# Reshaping a minibinder for a DUF2795 protein, swap by swap

The target was a DUF2795 domain-containing protein from Halorubraceae.

Target sequence: MTSEVHLSRVEDEFREHSYPVAHEDLVDSCAGTTVLFADGDADLGELVADIDQERFESAEDAFTALQNVLPIEALGEPGQSDGDA

Starting binder: SLSREEAEEIREILREDLREEFLYLREELGADISDSLIDKTIENTADQVIKKGISPEIVRSVFRNLPDEKPEHEDYSMEYIVKIKHRILQAQ

Predicted starting complex, target first:
């Protein structure tokens, strides 16, 4: 059974660690956790692996860094009414 | 590329307008978003916007033109924030 979490709950997952945490330890811990988006999903460990940061000082630090590697296409379009405007 | 005054203006815009979006999500949807996350997201976003040389006028335009539709559930709150950030950073 694969663990699944919405993006808004990922910071809670990161809070389960003692900080500071090494990048590779967070990757290993998050492997196999599926992040759910409105229009898709991704493996949390793979997302964390894409972060170019060797160590995280807090859950907020890790989650802020995660925001910068999220796949734009999987998130869907900002404002699905762009075609109407 | 950006002057010091333009960089400070970008930080001021984000500290006001992006924070306002976070506060909406927290107040109206009950999203569990800490002040620390809000502050870190704003400053990290400002750092990236300034590094890319994106003008304050472009940042203002993004917020002025945000769609009226907000997420209906707290589970999608951070997705909404990330979409705004991406729109700003892709505006050039």
């Amino acid at each position: 059974m694969t663990s699944e979490v919405h993006l808004s709950r990922v910071e809670d997952e990161f809070r389960e660690h003692s900080y500071p945490v090494a990048h590779e330890d967070l990757v290993d811990s998050c492997a196999g956790t599926t992040v759910l988006f409105a229009d898709g999903d991704a493996d949390l460990g793979e997302l964390v692996a894409d972060i170019d940061q060797e160590r995280f000082e807090s859950a907020e630090d890790a989650f802020t860094a995660l925001q910068n590697v999220l796949p734009i296409e999987a998130l869907g379009e900002p404002g699905q009414s762009d075609g109407d405007a | 590329s950006l002057s010091r005054e333009e960089a400070e203006e970008i930080r001021e815009i984000l500290r006001e307008d992006l924070r306002e979006e976070f506060l909406y999500l927290r107040e109206e949807l009950g999203a569990d978003i800490s002040d620390s996350l809000i502050d870190k997201t704003i400053e990290n976003t400002a750092d990236q916007v300034i590094k890319k040389g994106i003008s304050p006028e472009i940042v203002r335009s993004v917020f002025r033109n945000l769609p009226d539709e907000k997420p209906e559930h707290e589970d999608y709150s951070m997705e909404y924030i990330v979409k705004i950030k991406h729109r700003i950073l892709q505006a050039q």

Every structure and binding change here came from a computational model, and none was measured.

## 1. T41S/H86Y

Given T41S/H86Y, the binder was predicted to bind worse than the starting design, which remained the baseline. On binder helix 2, serine kept threonine's hydrogen bond to target Q67. On helix 4, H86 had rested against target I72, while the larger tyrosine also reached L70 and L75 and hydrogen-bonded to the L70 backbone. These contacts did not explain the decline.

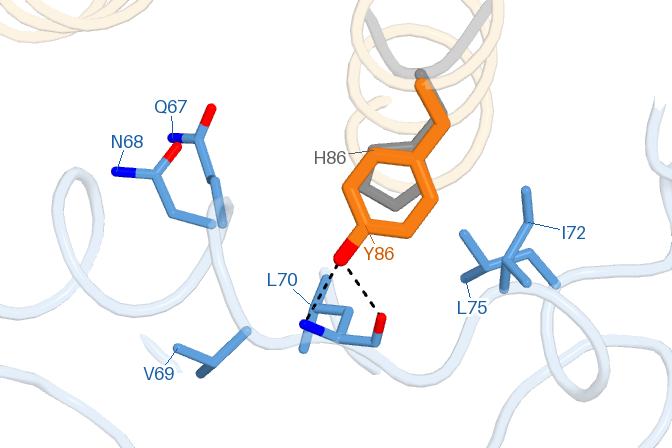
H86Y, with the old side chain in gray, the new one in orange, and target residues including L70, I72 and L75 in blue. Each close-up shows one of several predicted models, with close polar atoms joined by dashes; the description keeps to bonds found in a majority of the models.

## 2. D75E/M78F/R87H

The short version for D75E/M78F/R87H: worse predicted binding. Binder E75 kept aspartate's contacts, and H87 leaned more fully on target P78. Like methionine, F78 sat against target L7, S8 and F63, but binder positions 74, 77 and 78 lost their backbone hydrogen bonds to S8. The rigid ring may have displaced this stretch, though no swap was tested alone.

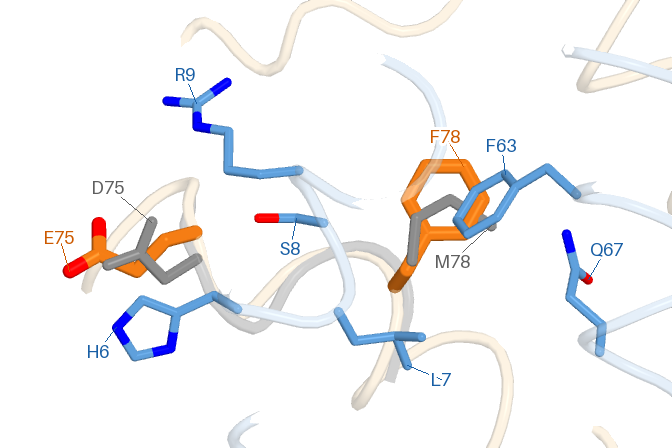
M78F and D75E near target H6, L7, S8 and F63.

## 3. R4E/H86Y

According to the model, R4E/H86Y likely enhanced binding, and it became the baseline. Position 4, on binder helix 1, had no lasting target contact before or after. Y86 kept histidine's contact with target I72, added L75, and hydrogen-bonded to the backbone of Q67 and L70.

Either swap could have contributed. Since H86Y also appeared in variant 1, the contrast suggested that T41S had hurt, that R4E had helped indirectly, or both.

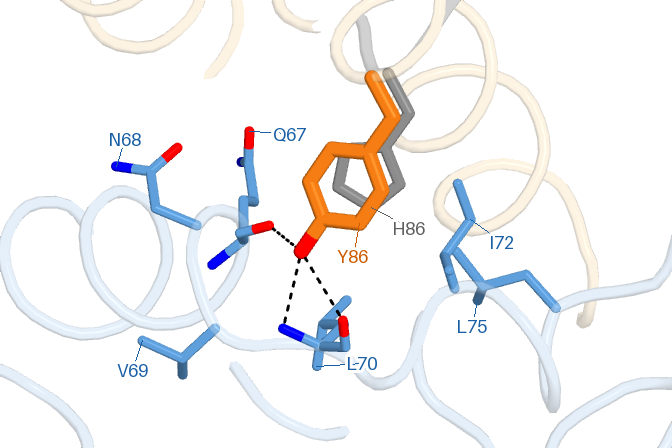
H86Y beside target Q67, L70, I72 and L75.

## 4. N44E/E79F

With N44E/E79F built in, the binder was predicted to be a far looser partner. On helix 2, E44 still touched target T64 but lost asparagine's hydrogen bond to N68. On helix 4, E79 had lain against target L7, F37 and L75 while bonding to the A38 backbone. Phenylalanine touched A38 and L75 but had no polar group to make that bond, and binder K83 also let go of L75. Any of these losses could have mattered.

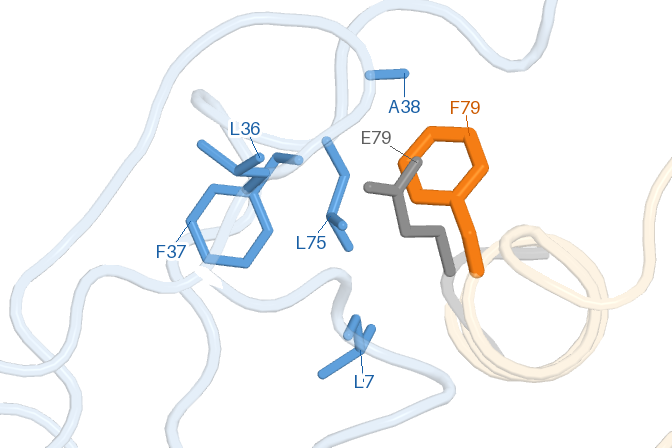
E79F among target L7, F37, A38 and L75.

## 5. S77A

In the S77A variant, predicted recognition of the target was about equal to the baseline's, and the swap was not kept. This residue, at the start of binder helix 4, made a backbone hydrogen bond to target S8 as either serine or alanine. The hydroxyl therefore seemed dispensable.

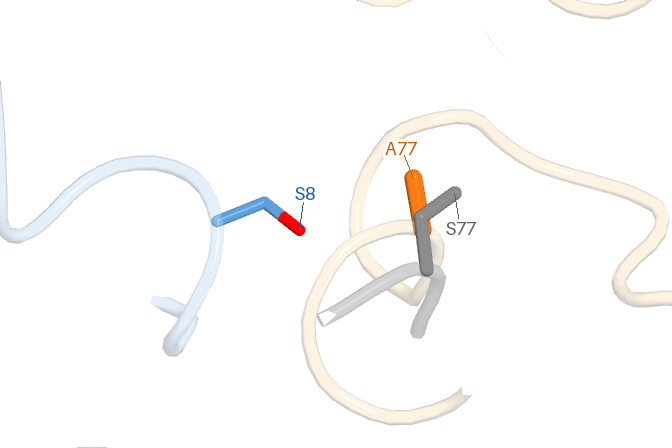
S77A next to target S8.

## 6. L37E/E79M

Once given L37E/E79M, the binder was expected to bind far worse. Its L37 had rested on target F63, and its E79 had bonded to the target's A38 backbone. The model could not place the variant reliably, so the new contacts were unknown. Plausible causes were a charge beside a hydrophobic ring and the loss of a good hydrogen-bond acceptor at position 79.

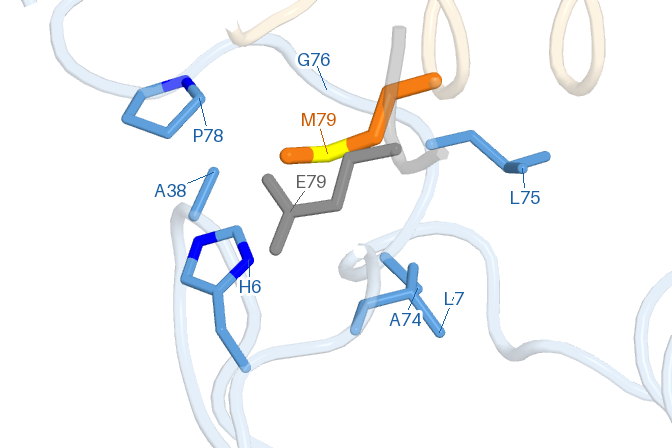
E79M with target L7, A38 and L75.

## 7. S34T/S36R/K51A

For S34T/S36R/K51A, the prediction in brief was weaker binding. On binder helix 2, R36 added a salt bridge to target E60, which serine had simply rested against. Binder loop position 34 only grazed the target in either form, and position 51 had no stable contact. The contacts gave no clear cause, but a new salt bridge was evidently no guarantee of progress.

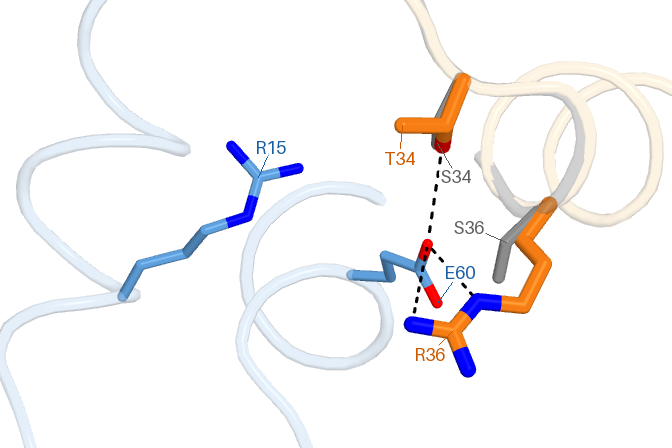
S36R and S34T near target R15 and E60.

## 8. E79D

Going by the model, E79D likely strengthened binding, and it joined R4E/H86Y in the baseline. Aspartate kept the hydrogen bond to the target's A38 backbone and the contacts with L7 and L75. It gave up target F37, and binder K83 lost its bond to the L75 backbone.

Aspartate carries glutamate's charge on a shorter, less flexible arm, so it may have made the same bond with less strain or less loss of freedom.

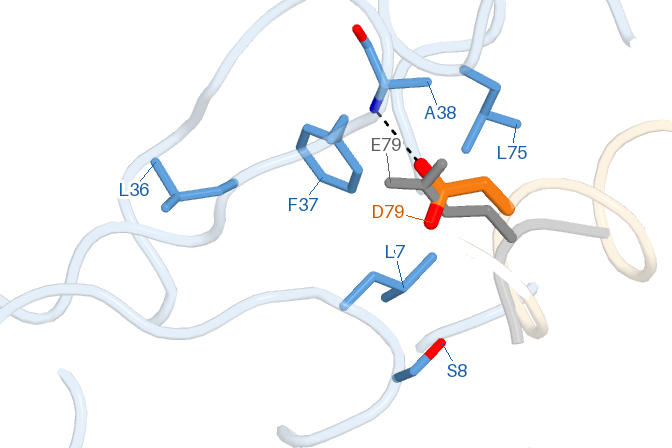
E79D among target L7, F37, A38 and L75.

## 9. T41S/Q48N/H73S

Engineering in T41S/Q48N/H73S made the binder a looser partner in the model. The smaller S41 and N48 on helix 2 lost the hydrogen bonds to target Q67 and N68, respectively. Binder loop position 73 had no persistent contact either way, yet nearby S77 and M78 lost their backbone bonds to target S8. With both regions disturbed, no single swap could be blamed.

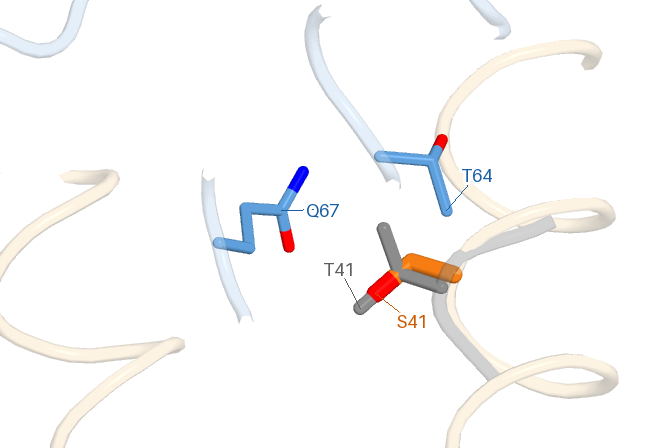
T41S beside target T64 and Q67.

## 10. E6R/H73S

With E6R/H73S, computed recognition roughly matched the baseline, which stayed in place. Neither position 6 on binder helix 1 nor position 73 in the loop held a contact with the target, before or after. That probably explained why even a charge reversal made little difference.

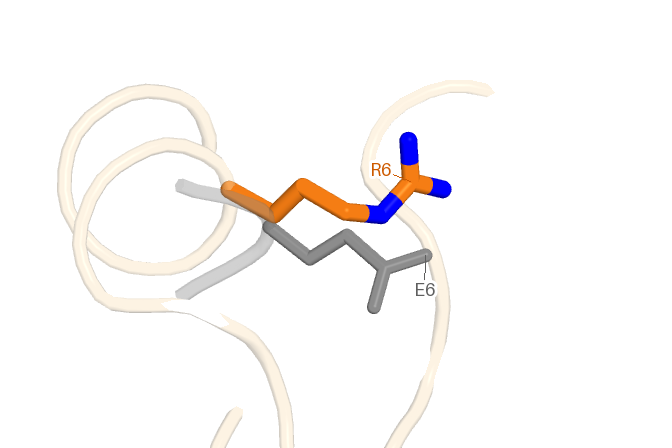
E6R, with no target residue close enough to draw.

## 11. T41S/D68E

A binder carrying T41S/D68E was predicted to bind less well. Its loop position 68 had no regular target contact in either form. S41 merely brushed target T64 and Q67, losing threonine's hydrogen bond, and binder N44 and K85 lost their bonds to target N68.

Every variant containing T41S had now fared worse. Threonine's extra methyl group may have steadied this patch, although the swap always came with others.

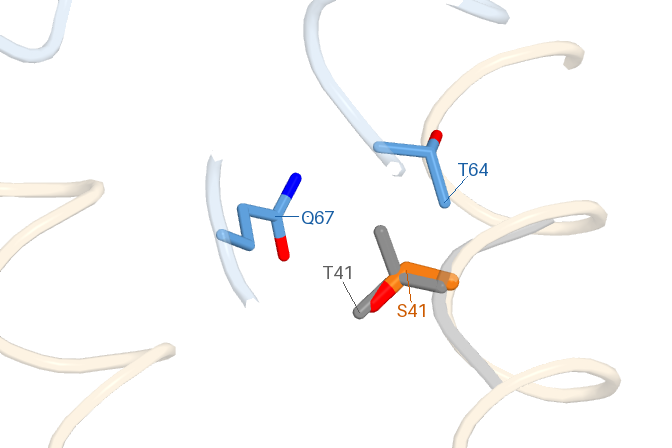
T41S with target T64 and Q67.

## 12. Q48N/S77A/K85Q

The short story for Q48N/S77A/K85Q: better predicted binding, and all three swaps entered the baseline. Binder N48 kept the hydrogen bond to target N68 this time, and A77 kept the backbone bond to target S8. On helix 4, K85 had bonded to target N68, whereas the neutral glutamine bonded to Q67.

An amide can both donate and accept hydrogen bonds, which may suit this amide-rich patch. Still, the gain belonged to the combination.

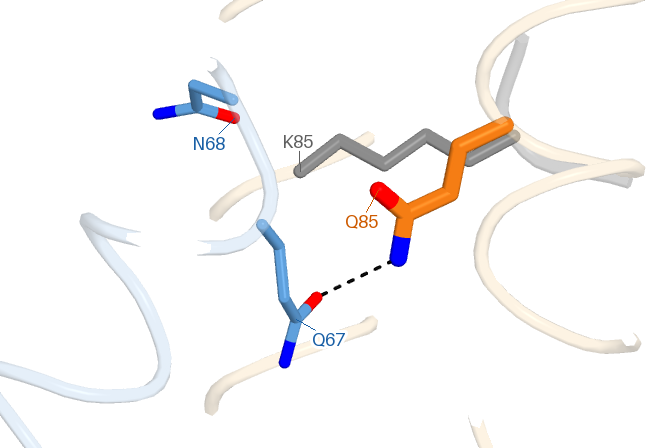
K85Q beside target Q67 and N68.

## 13. V59I

From what the model said, V59I likely had little effect on binding, so it was left out. Neither valine nor the slightly larger isoleucine engaged the target steadily from binder helix 3. A salt bridge appeared between binder D75 and target R9, with no evident benefit.

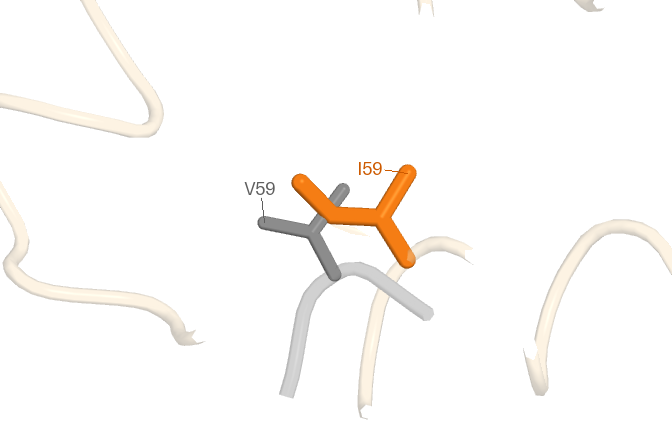
V59I, with no target residue near enough to show.

## 14. Y86L

With Y86L installed, the binder was modelled as an essentially unchanged partner, and tyrosine stayed. In the baseline, Y86 touched target L70 and I72 and hydrogen-bonded to the backbone from Q67 through L70. Leucine kept only the I72 contact, while the salt bridge from binder D75 to target R9 appeared again. Hydrophobic contact with I72 may thus have mattered more than tyrosine's hydrogen bonds.

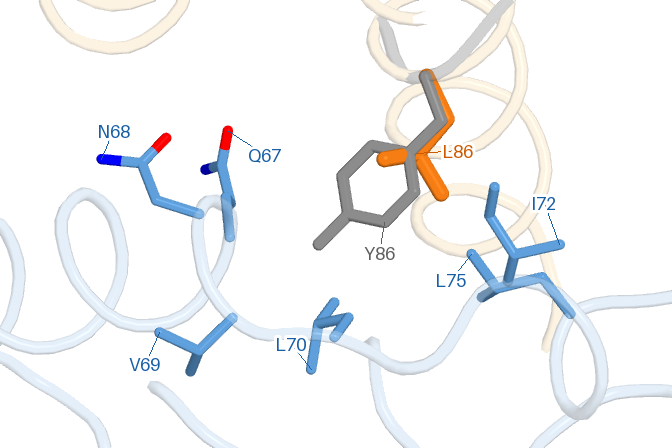
Y86L near target Q67 through L70, I72 and L75.

## 15. L37F/N48V/A77F

In the L37F/N48V/A77F variant, predicted recognition was far poorer than in the baseline. Binder F37 still met target F63 and also reached E11, while V48 could not make asparagine's hydrogen bond to target N68. F77 kept its backbone bond to target S8 and pressed against that residue, but binder E74 lost its own bond there. The whole binder shifted on the target, perhaps to accommodate the bulky rings.

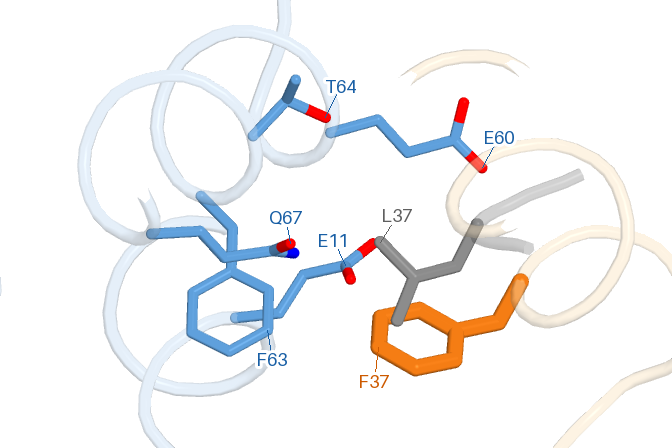
L37F near target E11, E60 and F63.

## 16. D75Y/M78H

Given D75Y/M78H, the binder was computed to bind far more weakly. In the loop, Y75 preserved aspartate's contact with target H6 and backbone bond to S8. Binder H78 still lay against target L7, S8 and F63 but lost methionine's backbone bond to S8. This echoed variant 2, hinting that flexible methionine fitted where rings did not, though both variants also changed position 75.

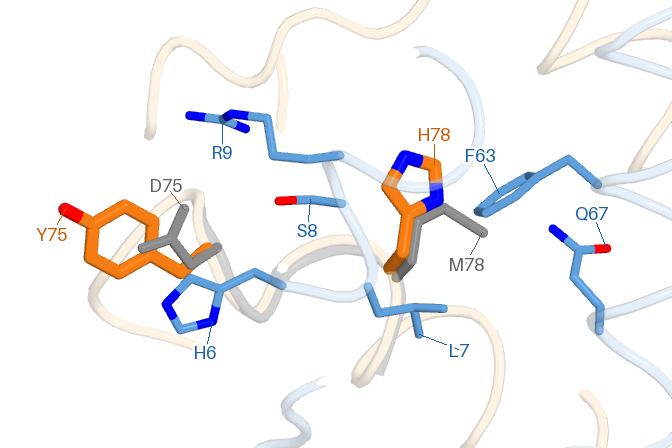
M78H and D75Y beside target H6, L7, S8 and F63.

## 17. N48Q/D79I

N48Q/D79I, in short: far worse predicted binding. Binder Q48 only skimmed target N68, where asparagine had made a hydrogen bond. I79 touched target L7 and F37 but lost L75 and the bond to the A38 backbone. Phenylalanine, methionine and isoleucine at position 79 had now all accompanied large drops. Each came with another swap, but together they suggested a need for a hydrogen-bond acceptor despite the greasy surroundings.

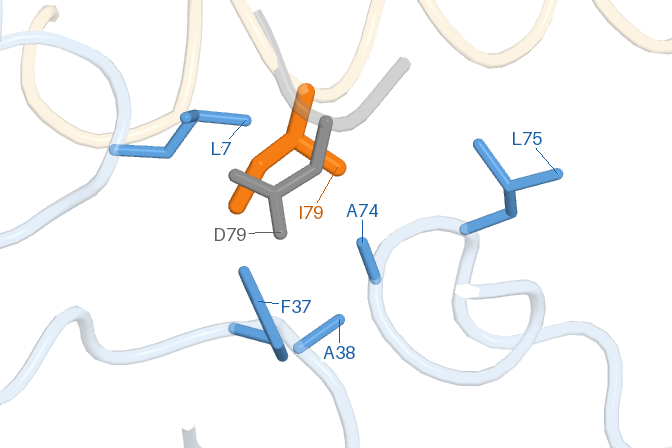
D79I among target L7, F37, A38 and L75.

## 18. A77P

By the model's account, A77P likely diminished binding sharply. Proline touched target S8 but lost alanine's backbone hydrogen bond to it, and binder E74, D75 and M78 lost theirs too. Unlike serine and alanine, proline has no backbone NH to donate, and its ring restricts the chain. It probably both removed a bond directly and distorted the neighboring loop.

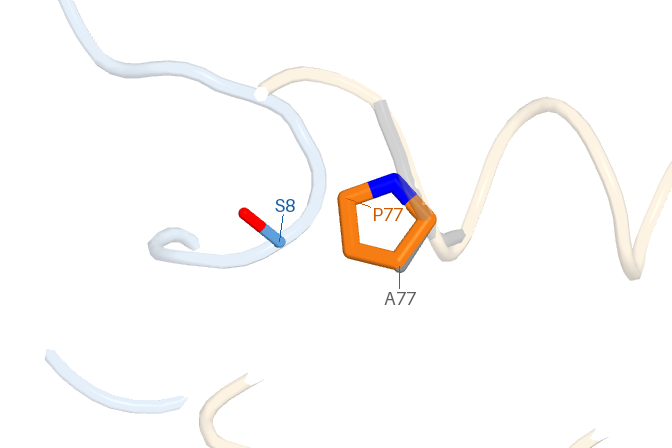
A77P next to target S8.

## 19. Y86W

Building in Y86W left the binder about as tight a predicted partner as before, so the baseline stood. Tryptophan lost tyrosine's bonds to the target backbone but kept the contacts with L70 and I72 and added P71. As with leucine, covering this hydrophobic spot seemed sufficient.

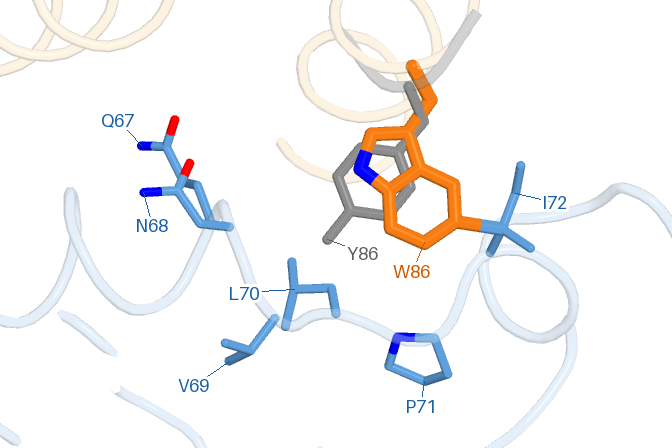
Y86W beside target L70, P71 and I72.

## The best design

The best design was variant 12, carrying R4E/Q48N/S77A/E79D/K85Q/H86Y. It was predicted to bind far better than the starting binder, with a confidently modelled interface.

Final binder: SLSEEEAEEIREILREDLREEFLYLREELGADISDSLIDKTIENTADNVIKKGISPEIVRSVFRNLPDEKPEHEDYAMDYIVKIQYRILQAQ

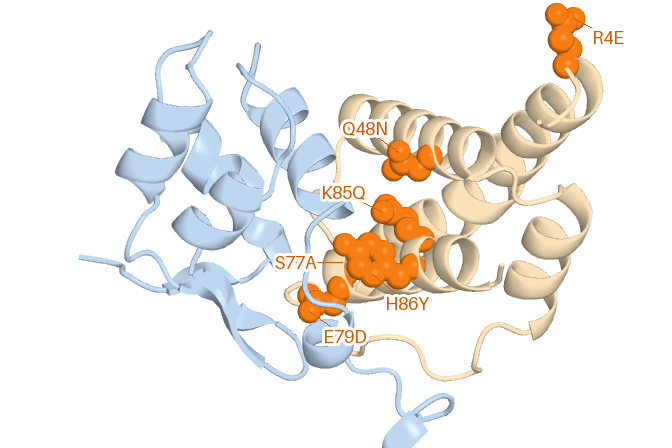
The final complex, with the target in pale blue, the binder in pale orange, and side chains that differ from the start as orange spheres.

## What this target wants

The predictions favor a binder whose backbone at positions 74, 75, 77 and 78 can hydrogen-bond to target S8. That goes with a small residue at 77, alanine or serine, and methionine at 78 against target L7 and F63.

Further along binder helix 4, they favor an acidic residue at 79 to meet the target's A38 backbone, with aspartate ahead of glutamate. Binder V82, never varied, rests on target L70 and L75. At 86, tyrosine, leucine and tryptophan serve about equally well against target I72.

The best modelled interface also sets binder L37 against target F63, and meets target Q67 and N68 with neutral polar side chains: the binder's T41, N44, N48 and Q85.

The clearest thing to avoid in the binder is proline at 77. On the weaker evidence of combined swaps, the predictions also disfavor rings at 78, hydrophobic residues at 79, serine at 41, and glutamate or phenylalanine at 37.